# Fitting an antibody to a COG2929 protein

The site on this COG2929 protein from an Anaerolineales bacterium mixes exposed aromatic side chains with charged groups and backbone edges. A binder must cover the greasy surfaces without stranding polar groups that would otherwise bond to water.

Target: MNEIYHYQGINFEWDAEKDYHNQKKHGVQFRSACDLFFDPFLMTDEDWFVEGERRHHVIGITKNWQIMFVAFVWRGETIRLISARIATNIERKRYERG

Starting antibody Fv: VH: EVQLQESGPGLVQPSQSLSITCTVSGFSFKLVLVHWVRQSPGKGLEWLGVIAQNDATFYNAAFISRLSISKDNSKSQVFFKMNSLQTNDTAIYFCVRTVLGRVEFQYWGQGTLVTVSA VL: DVLMTQTPLSLPVSLGDQASISCRSSQTLIGFLGNNQLEWYLQKPGQSPKLLIYKASTRFSGVPDRFSGSGSGTDFTLKISRVEAADLGVYYCFQNLKRPYTFGGGTKLEIK

Computed backbone of the complex, before any changes:
Amino acid sequence: MNEIYHYQGINFEWDAEKDYHNQKKHGVQFRSACDLFFDPFLMTDEDWFVEGERRHHVIGITKNWQIMFVAFVWRGETIRLISARIATNIERKRYERG
Amino acid sequence: EVQLQESGPGLVQPSQSLSITCTVSGFSFKLVLVHWVRQSPGKGLEWLGVIAQNDATFYNAAFISRLSISKDNSKSQVFFKMNSLQTNDTAIYFCVRTVLGRVEFQYWGQGTLVTVSA
Amino acid sequence: DVLMTQTPLSLPVSLGDQASISCRSSQTLIGFLGNNQLEWYLQKPGQSPKLLIYKASTRFSGVPDRFSGSGSGTDFTLKISRVEAADLGVYYCFQNLKRPYTFGGGTKLEIK
């Protein structure tokens, strides 16, 4: 089931079951990861095409000073979250060196 | 299709300021990043700076003392201003649009020639 | 700043020839997921640059397969297997890993 979340003028969406499993596995709700996309210091890299969609990975910081690793795809002008977690120490150091 | 168009003065005298407007159509403007690149015979292609999310700006250190980038989301316009022009600032100036996750420079404006001469 | 060095500066060819253009960076261009943040652009006279290759080797949509990119880290190559008239112009490599983003000096592909 898709959840839709409007935040700072942008539509975000995700599969509710994936959000639940992501929360159990990583302790992160997708909703809490959305403000990361407004971090102008986002580090981006593309993983590959998955089922005909270009999947993106970013490392960024939230308002609560958490550095997170997030996977997403574009669906038109909507950001669809795929996974979200706290960055590993290696990923955090990469973000901080920038 | 995404379209960008620069609008600038053409001719500028030394020590004056340059102002260029980039009009961007298409994608939601809030997650658009707009870069500025110039091309000159002496230095080739140079990245000048970018305006990103939350109106954050990042400038090439060589230009930071005289460069200002701002935007108006309601008009889908980005404003480029550079002070204290000299003749070696003569170049074609481009705006370039990117979005989150797609960092390659796919969408360029046509460029606007700015000539700095007395 | 990351210095991008292209060779040659000028590459005269006959139509149908193979062409090879080199780009070297002063620092590794490998991003945090292991992808090379290196792009190739073609600029034809009177036009803005057009994207050919991103991530060092991925052809952009609509780019003919006679264009191929290769290399990793600091050394990169663009190859054109059979040059056509439409391929003439100036080729630029570009890094977008570290600000300020920087271009190579260009390689002019022209008729002998």
């Amino acid at each position: 089931m898709n959840e839709i979340y409007h935040y700072q003028g942008i539509n975000f969406e995700w599969d509710a079951e994936k959000d639940y499993h992501n929360q159990k596995k990583h302790g992160v709700q997708f909703r809490s990861a959305c403000d990361l996309f407004f971090d102008p210091f986002l580090m981006t890299d593309e993983d590959w095409f998955v089922e005909g969609e270009r999947r993106h990975h970013v490392i960024g910081i939230t308002k609560n000073w958490q550095i997170m690793f997030v996977a997403f795809v574009w669906r038109g002008e909507t950001i669809r979250l795929i996974s979200a977690r706290i960055a590993t120490n290696i990923e955090r150091k990469r973000y901080e060196r920038g | 299709e995404v379209q960008l168009q620069e609008s600038g003065p053409g001719l500028v005298q030394p020590s004056q300021s340059l102002s260029i407007t980039c009009t961007v159509s298409g994608f939601s403007f809030k997650l658009v990043l707009v870069h500025w690149v110039r091309q000159s015979p002496g230095k080739g292609l140079e990245w000048l700076g970018v305006i990103a999310q939350n109106d954050a700006t990042f400038y090439n250190a060589a230009f930071i003392s005289r460069l200002s980038i701002s935007k108006d989301n309601s008009k889908s316009q980005v404003f480029f201003k550079m002070n204290s022009l000299q003749t070696n600032d003569t170049a074609i100036y481009f705006c370039v649009r990117t979005v989150l996750g797609r960092v390659e420079f796919q969408y360029w404006g046509q460029g606007t020639l700015v000539t700095v001469s007395a | 700043d990351v210095l991008m060095t292209q060779t040659p500066l000028s590459l005269p060819v006959s139509l149908g020839d193979q062409a090879s253009i080199s780009c070297r960076s002063s620092q590794t261009l490998i991003g945090f997921l292991g992808n090379n943040q290196l792009e190739w652009y073609l600029q034809k006279p009177g036009q803005s640059p057009k994207l050919l290759i991103y991530k060092a080797s991925t052809r952009f949509s609509g780019v003919p397969d006679r264009f191929s990119g290769s290399g990793s880290g600091t050394d990169f190559t663009l190859k054109i297997s059979r040059v056509e008239a439409a391929d003439l112009g100036v080729y630029y490599c570009f890094q977008n890993l570290k600000r300020p983003y920087t271009f190579g000096g260009g390689t002019k592909l022209e008729i002998k």

All structures and binding effects here come from computation, not experiment. Numbering runs sequentially along each chain. Binder residues are marked heavy or light, and unmarked residues belong to the target.

## The heavy loops and their light-chain neighbours

Problem 1. Is it correct to say that heavy Val103Thr outperforms the starting design?

Solution. No, it is predicted to underperform. Either side chain, in CDR-H3, only grazes Thr44, so the added hydroxyl gains no evident partner. Light Phe32 also loses contact with Val58, which may contribute.

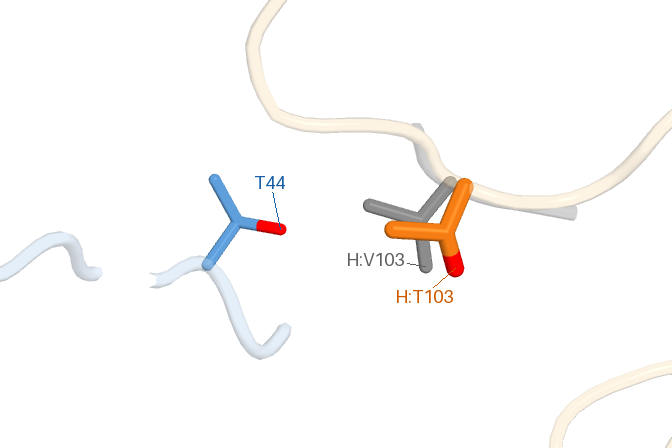
Heavy Val103Thr beside Thr44, with the old side chain gray, the new one orange and target residues blue. Dashes in these pictures mark polar contacts in a single prediction; the description keeps to bonds found in a majority of the models.

Problem 2. How would you describe the impact of heavy Phe27Ile + Phe58Gln?

Solution. Strongly negative, most likely. Heavy Phe27 originally lies against Trp74 and Glu77, and heavy Phe58 against Pro40 and Phe41. Removing both rings plausibly costs packing, but the variant cannot be placed reliably, so its contacts are unknown.

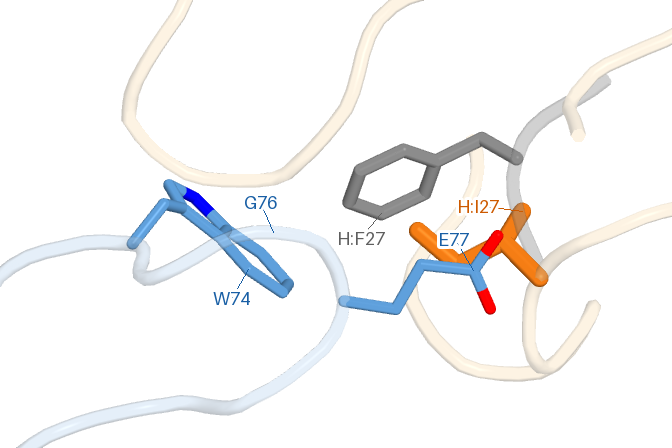
Heavy Phe27Ile near Trp74, Gly76 and Glu77.

Problem 3. Would heavy Leu100Arg + Val103Arg + light Gly31Phe + Leu97Ile be worth keeping?

Solution. No, predicted binding declines sharply, and no dependable arrangement emerges. Heavy Leu100 normally nestles against Phe37 and Leu42, an unwelcoming place for a charge. However, heavy position 103 and light position 31 also gain bulk close to the target, so the blame cannot be assigned. Light Leu97 has no stable contact to lose.

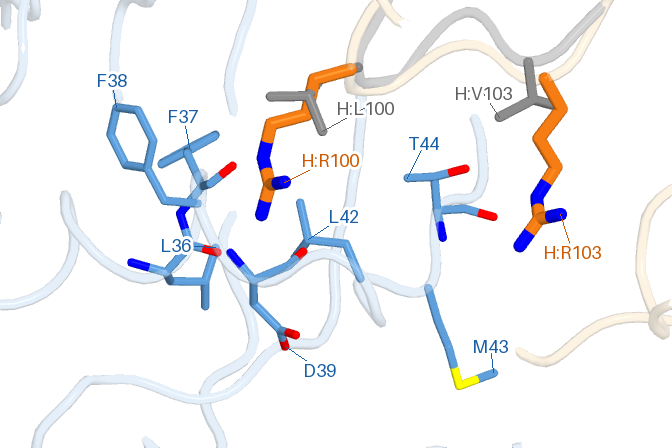
Heavy Leu100Arg + Val103Arg, laid onto the earlier pose near Phe37, Leu42 and Thr44.

Problem 4. How does heavy Ser28Arg + Leu100Tyr compare with the best design so far?

Solution. It probably underperforms badly, and its placement is uncertain. Heavy Ser28 bonds to Glu77 through its backbone, which arginine could in principle preserve. Tyrosine may be too large or polar for the space by Phe37 and Leu42, though neither mutation is tested alone.

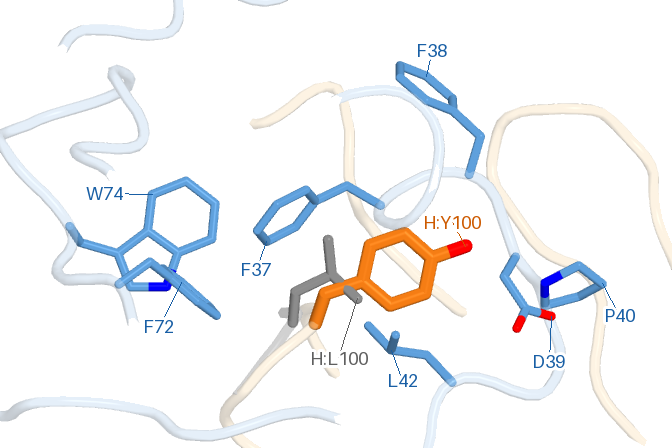
Heavy Leu100Tyr near Phe37, Leu42, Phe72 and Trp74.

Problem 5. How would binding shift with heavy Phe27Met + light Arg99Ser?

Solution. It would likely weaken greatly, with no trustworthy structure to inspect. Flexible methionine replaces the ring against Trp74 and Glu77, while light Arg99 only brushes Pro40 beforehand. Rounds 2 and 5 together suggest that the ring matters, without isolating it.

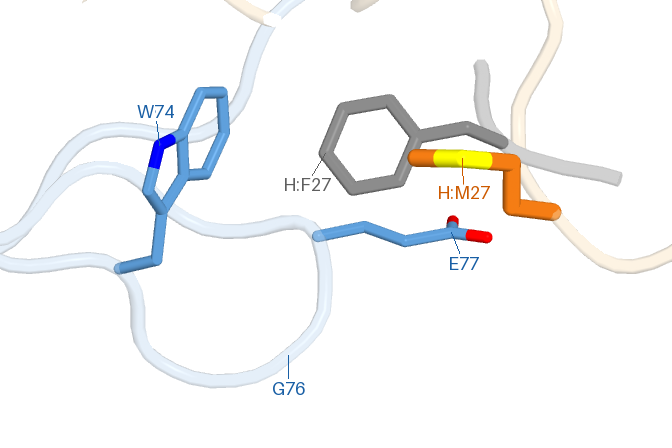
Heavy Phe27Met near Trp74, Gly76 and Glu77.

## The Met43–Glu46 strand and the aromatic patch

Problem 6. Does light Phe32Tyr bring about stronger binding?

Solution. No, modelled binding weakens. This CDR-L1 phenylalanine packs against Met43, Thr44, Asp45, Val58, Ile59, Phe69 and Arg94. Tyrosine hydrogen-bonds to Asp45 and, through backbone, to Glu46, but keeps only the packing on Asp45 and Arg94. The hydroxyl apparently suits this hydrophobic pocket poorly. The starting design stays.

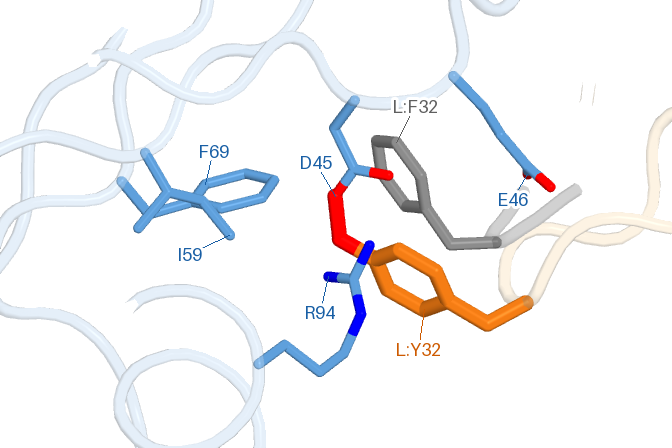
Light Phe32Tyr near Asp45, Ile59, Phe69 and Arg94, with the old binder laid onto the new pose.

Problem 7. Is it correct to say that heavy Leu100Ile outperforms the best design so far?

Solution. Correct, according to the prediction, and it is carried forward. Isoleucine retains the packing on Phe37 and Leu42 and the backbone hydrogen bond to Trp74, while also reaching Phe72. Moving the branch point seems to improve the fit without changing size or polarity.

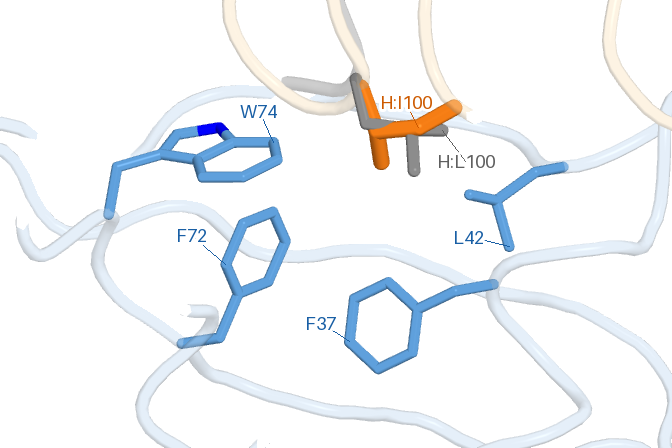
Heavy Leu100Ile among Phe37, Leu42, Phe72 and Trp74.

Problem 8. How would you describe the impact of heavy Asn54Leu + light Gln37Arg?

Solution. Positive, most likely, and both are kept. Heavy position 54 trades a hydrogen bond to the Phe38 backbone for a faint touch on that residue. Light position 37 shifts its hydrogen bond from Asp45 to the Thr44 backbone. These contacts do not clearly explain the gain.

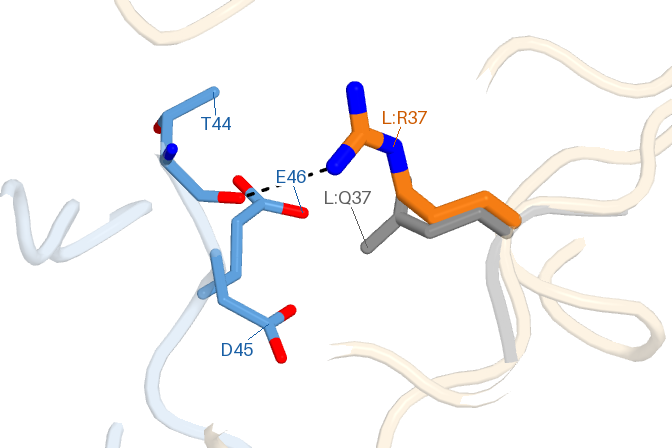
Light Gln37Arg beside Thr44, Asp45 and Glu46.

## The Gln8–Ile10 edge and the central loops

Problem 9. Would heavy Lys30Asn be worth keeping?

Solution. Not especially; computed binding barely changes, so it is set aside. Both residues hydrogen-bond to the Gln8 backbone, suggesting that the positive charge is dispensable.

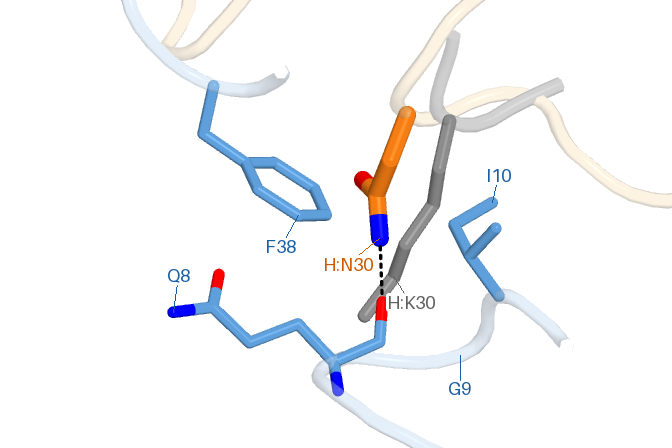
Heavy Lys30Asn near Gln8, Gly9 and Ile10.

Problem 10. How does heavy Lys30Asn + Gln53Leu + Val99Leu + light Arg37His compare with the best design so far?

Solution. It probably outperforms it, and the whole set is carried forward. Heavy Asn30 now bonds to the Gly9 backbone. Heavy Leu53 gives up glutamine's bonds to the Phe37 and Asp39 backbone and its contact with Pro40, but stays against Phe38. Heavy Leu99 packs on Trp74, as valine does.

Light His37 leaves the Thr44 backbone to bond with and pack against Asp45. Nearby, heavy Ser28 gains a hydrogen bond to Glu77, and heavy Leu31 shifts from Phe38 toward Trp74 and Glu77. Hydrophobic cover for the aromatic residues and a snug partner for Asp45 could both help, but no mutation earns individual credit.

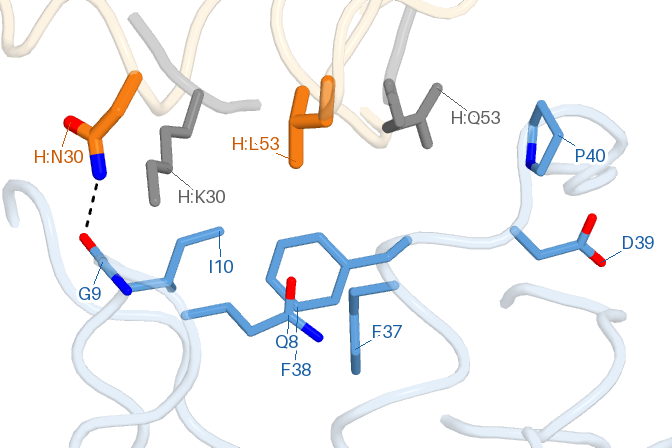
Heavy Gln53Leu + Lys30Asn near Gln8, Gly9, Phe37 and Phe38.

Problem 11. How would binding shift with heavy Ala56Ser + Gly101Tyr + Arg102Lys + light Leu33Phe?

Solution. It would likely weaken greatly. Heavy Ser56 loses alanine's contact with Pro40. Heavy Tyr101 packs against Thr44, His56, Phe72 and Trp74 but forfeits glycine's backbone bond to His56, and heavy Ile100 leaves Leu42 and Phe72. Heavy Lys102 swaps packing on Arg54 and Trp74 for a salt bridge to Asp47. Light Phe33 loses leucine's backbone bond to Asp45 and enters the pocket used by light Phe32. The new rings seem to displace well-fitted neighbours.

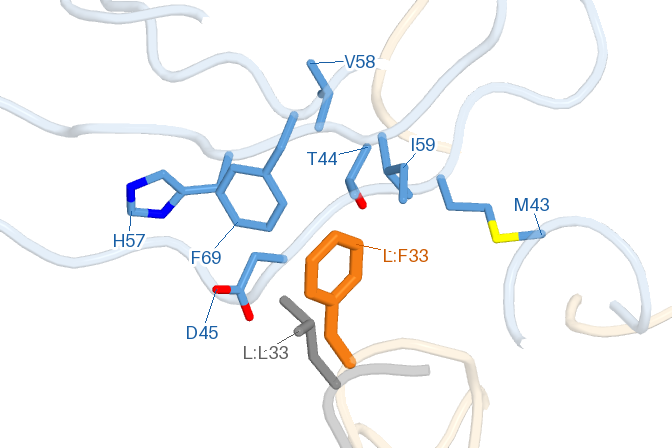
Light Leu33Phe near Met43, Asp45, Val58 and Phe69, with the old binder laid onto the new pose.

Problem 12. Does heavy Leu31Val + Leu53Arg + Gly101Ala + light Leu29Ile bring about stronger binding?

Solution. No, predicted binding weakens. Heavy Val31 no longer reaches Glu77, heavy Arg53 still lies on Phe38, and light position 29 stays without steady contact. Heavy Ala101 keeps the backbone bond to His56 and adds packing on His56 and Phe72, but heavy Ile100 loses Phe37 and Leu42. Even a methyl group may crowd this loop, although the other mutations cloud that inference.

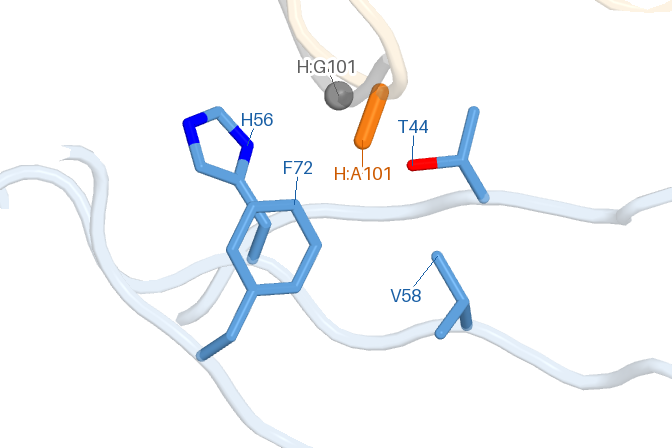
Heavy Gly101Ala among Thr44, His56, Val58 and Phe72.

## The Pro40 loop and the light-chain loops

Problem 13. Is it correct to say that heavy Phe58Gln outperforms the best design so far?

Solution. No, predicted performance is on par, and phenylalanine stays. Glutamine still packs on Phe41 and replaces packing on Pro40 with a hydrogen bond to its backbone, joined by light Arg99. This tolerance points toward heavy Phe27Ile as the trouble in round 2, though the surrounding design has since changed.

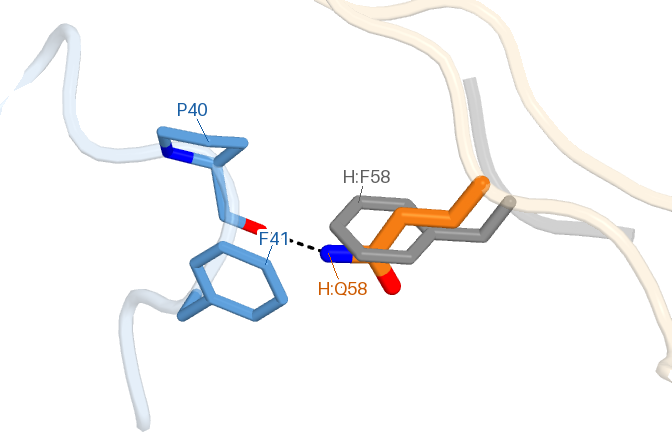
Heavy Phe58Gln beside Pro40 and Phe41.

Problem 14. How would you describe the impact of heavy Asn30Gln + Leu31Asn + Phe58Ile + light Leu33Tyr?

Solution. Negative, most likely. Heavy Gln30 loses the Gly9 bond. Heavy Asn31 stays on Ile10 and Trp74 and bonds to the Glu77 backbone, while heavy Ile58 preserves the Pro40 and Phe41 packing. Light Tyr33 leaves His57, reaches Ile59 and bonds to Glu91. The added hydrogen bonds apparently do not repay the disruption, whose source is unclear.

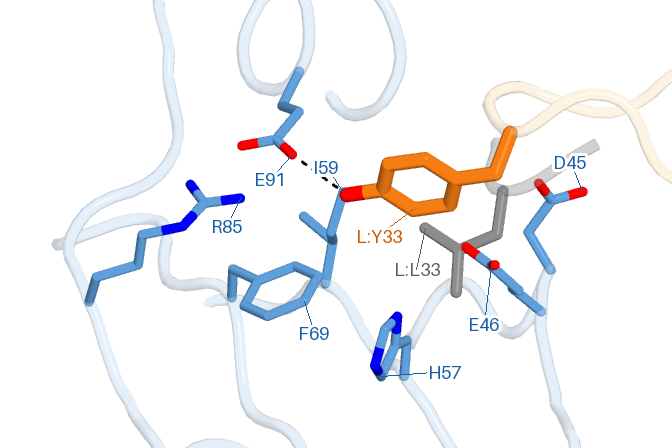
Light Leu33Tyr near Asp45, His57, Phe69 and Glu91.

Problem 15. Would heavy Asn30Ile + light Leu33His be worth keeping?

Solution. No, computed binding declines. Heavy Ile30 touches Gly9, but its side chain cannot hydrogen-bond. Light His33 bonds to Asp45 and Glu91 while losing packing on Glu46 and His57. Light positions 32 and 33 both lose their backbone bonds to Asp45, so a looser hold on this strand may contribute.

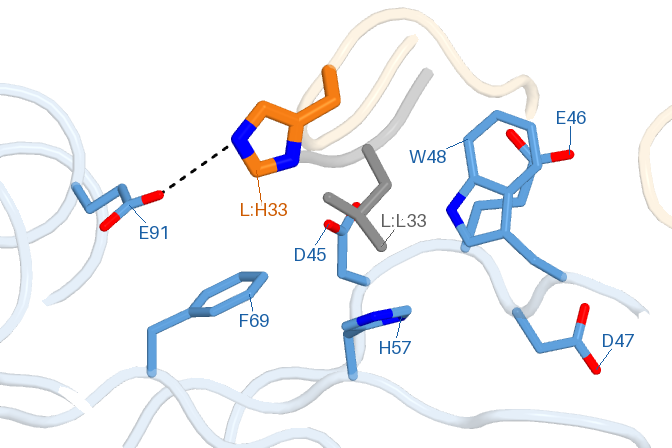
Light Leu33His near Asp45, His57, Phe69 and Glu91.

Problem 16. How does heavy Asn30Ser + light Phe32Leu + Gly34Ala + Asn35Ser compare with the best design so far?

Solution. It probably underperforms. Light Leu32 keeps Asp45, Ile59 and Arg94 but abandons the rest of the pocket, plausibly because it is too small. Heavy Ser30 loses the Gly9 bond, light Ser35 bonds to Asp45 instead of the Glu46 backbone, and light position 34 remains marginal. Any of these might share the blame.

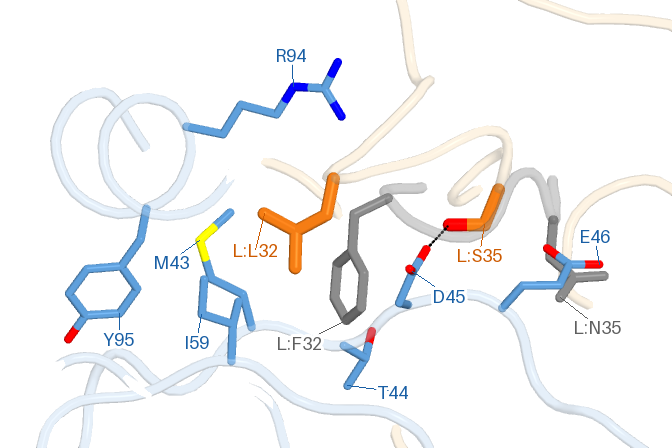
Light Phe32Leu + Asn35Ser near Met43, Asp45, Glu46 and Arg94.

Problem 17. How would binding shift with light Lys98Arg?

Solution. It would probably not shift, and lysine stays. Lysine has no lasting target contact, and arginine merely skims Gly98, so the swap changes little at the interface.

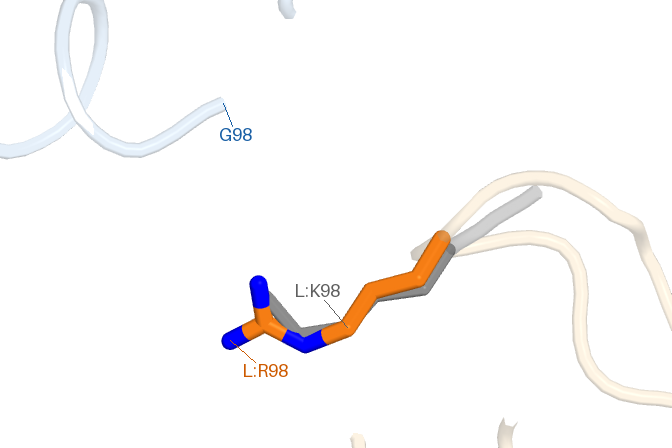
Light Lys98Arg near the target's Gly98.

## What this target wants

The best design overall comes from round 10 and is predicted to bind far better than the start, with a confidently modelled interface. It carries heavy Lys30Asn + Gln53Leu + Asn54Leu + Val99Leu + Leu100Ile + light Gln37His.

Final design: VH: EVQLQESGPGLVQPSQSLSITCTVSGFSFNLVLVHWVRQSPGKGLEWLGVIALLDATFYNAAFISRLSISKDNSKSQVFFKMNSLQTNDTAIYFCVRTLIGRVEFQYWGQGTLVTVSA VL: DVLMTQTPLSLPVSLGDQASISCRSSQTLIGFLGNNHLEWYLQKPGQSPKLLIYKASTRFSGVPDRFSGSGSGTDFTLKISRVEAADLGVYYCFQNLKRPYTFGGGTKLEIK

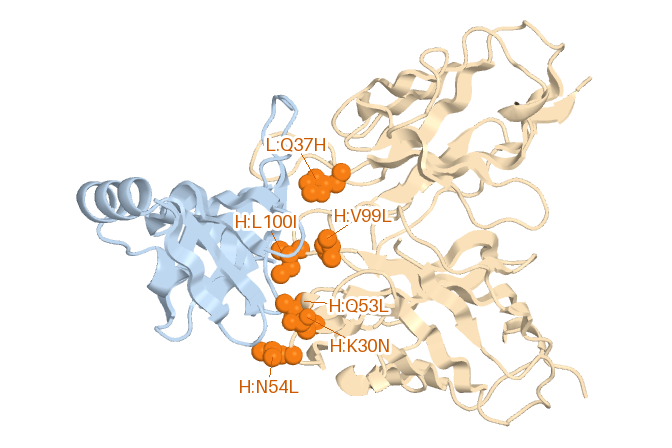
The final complex, with the target pale blue, the binder pale orange and side chains that differ from the start as orange spheres.

The predictions favor closely fitted hydrophobic side chains at two anchors: phenylalanine at light 32, in the pocket around Met43, Val58, Ile59 and Phe69, and isoleucine at heavy 100, against Phe37, Leu42 and Phe72. Single mutations support both choices.

Evidence from combined mutations favors leucines at heavy 53 and 54 over Phe38, and at heavy 31 and 99 against Trp74. It also supports keeping heavy Phe27, a small heavy Gly101, and light Leu33, with light His37 as a partner for Asp45. Heavy 30 seems to suit a hydrogen-bond donor, while heavy 58 and light 98 tolerate the substitutions tested alone.

The predictions discourage a hydroxyl at light 32 or heavy 103 and, less certainly, charge or extra bulk at heavy 100 and rings at light 33. On this surface, a new hydrogen bond is not expected to help if it dislodges an anchor.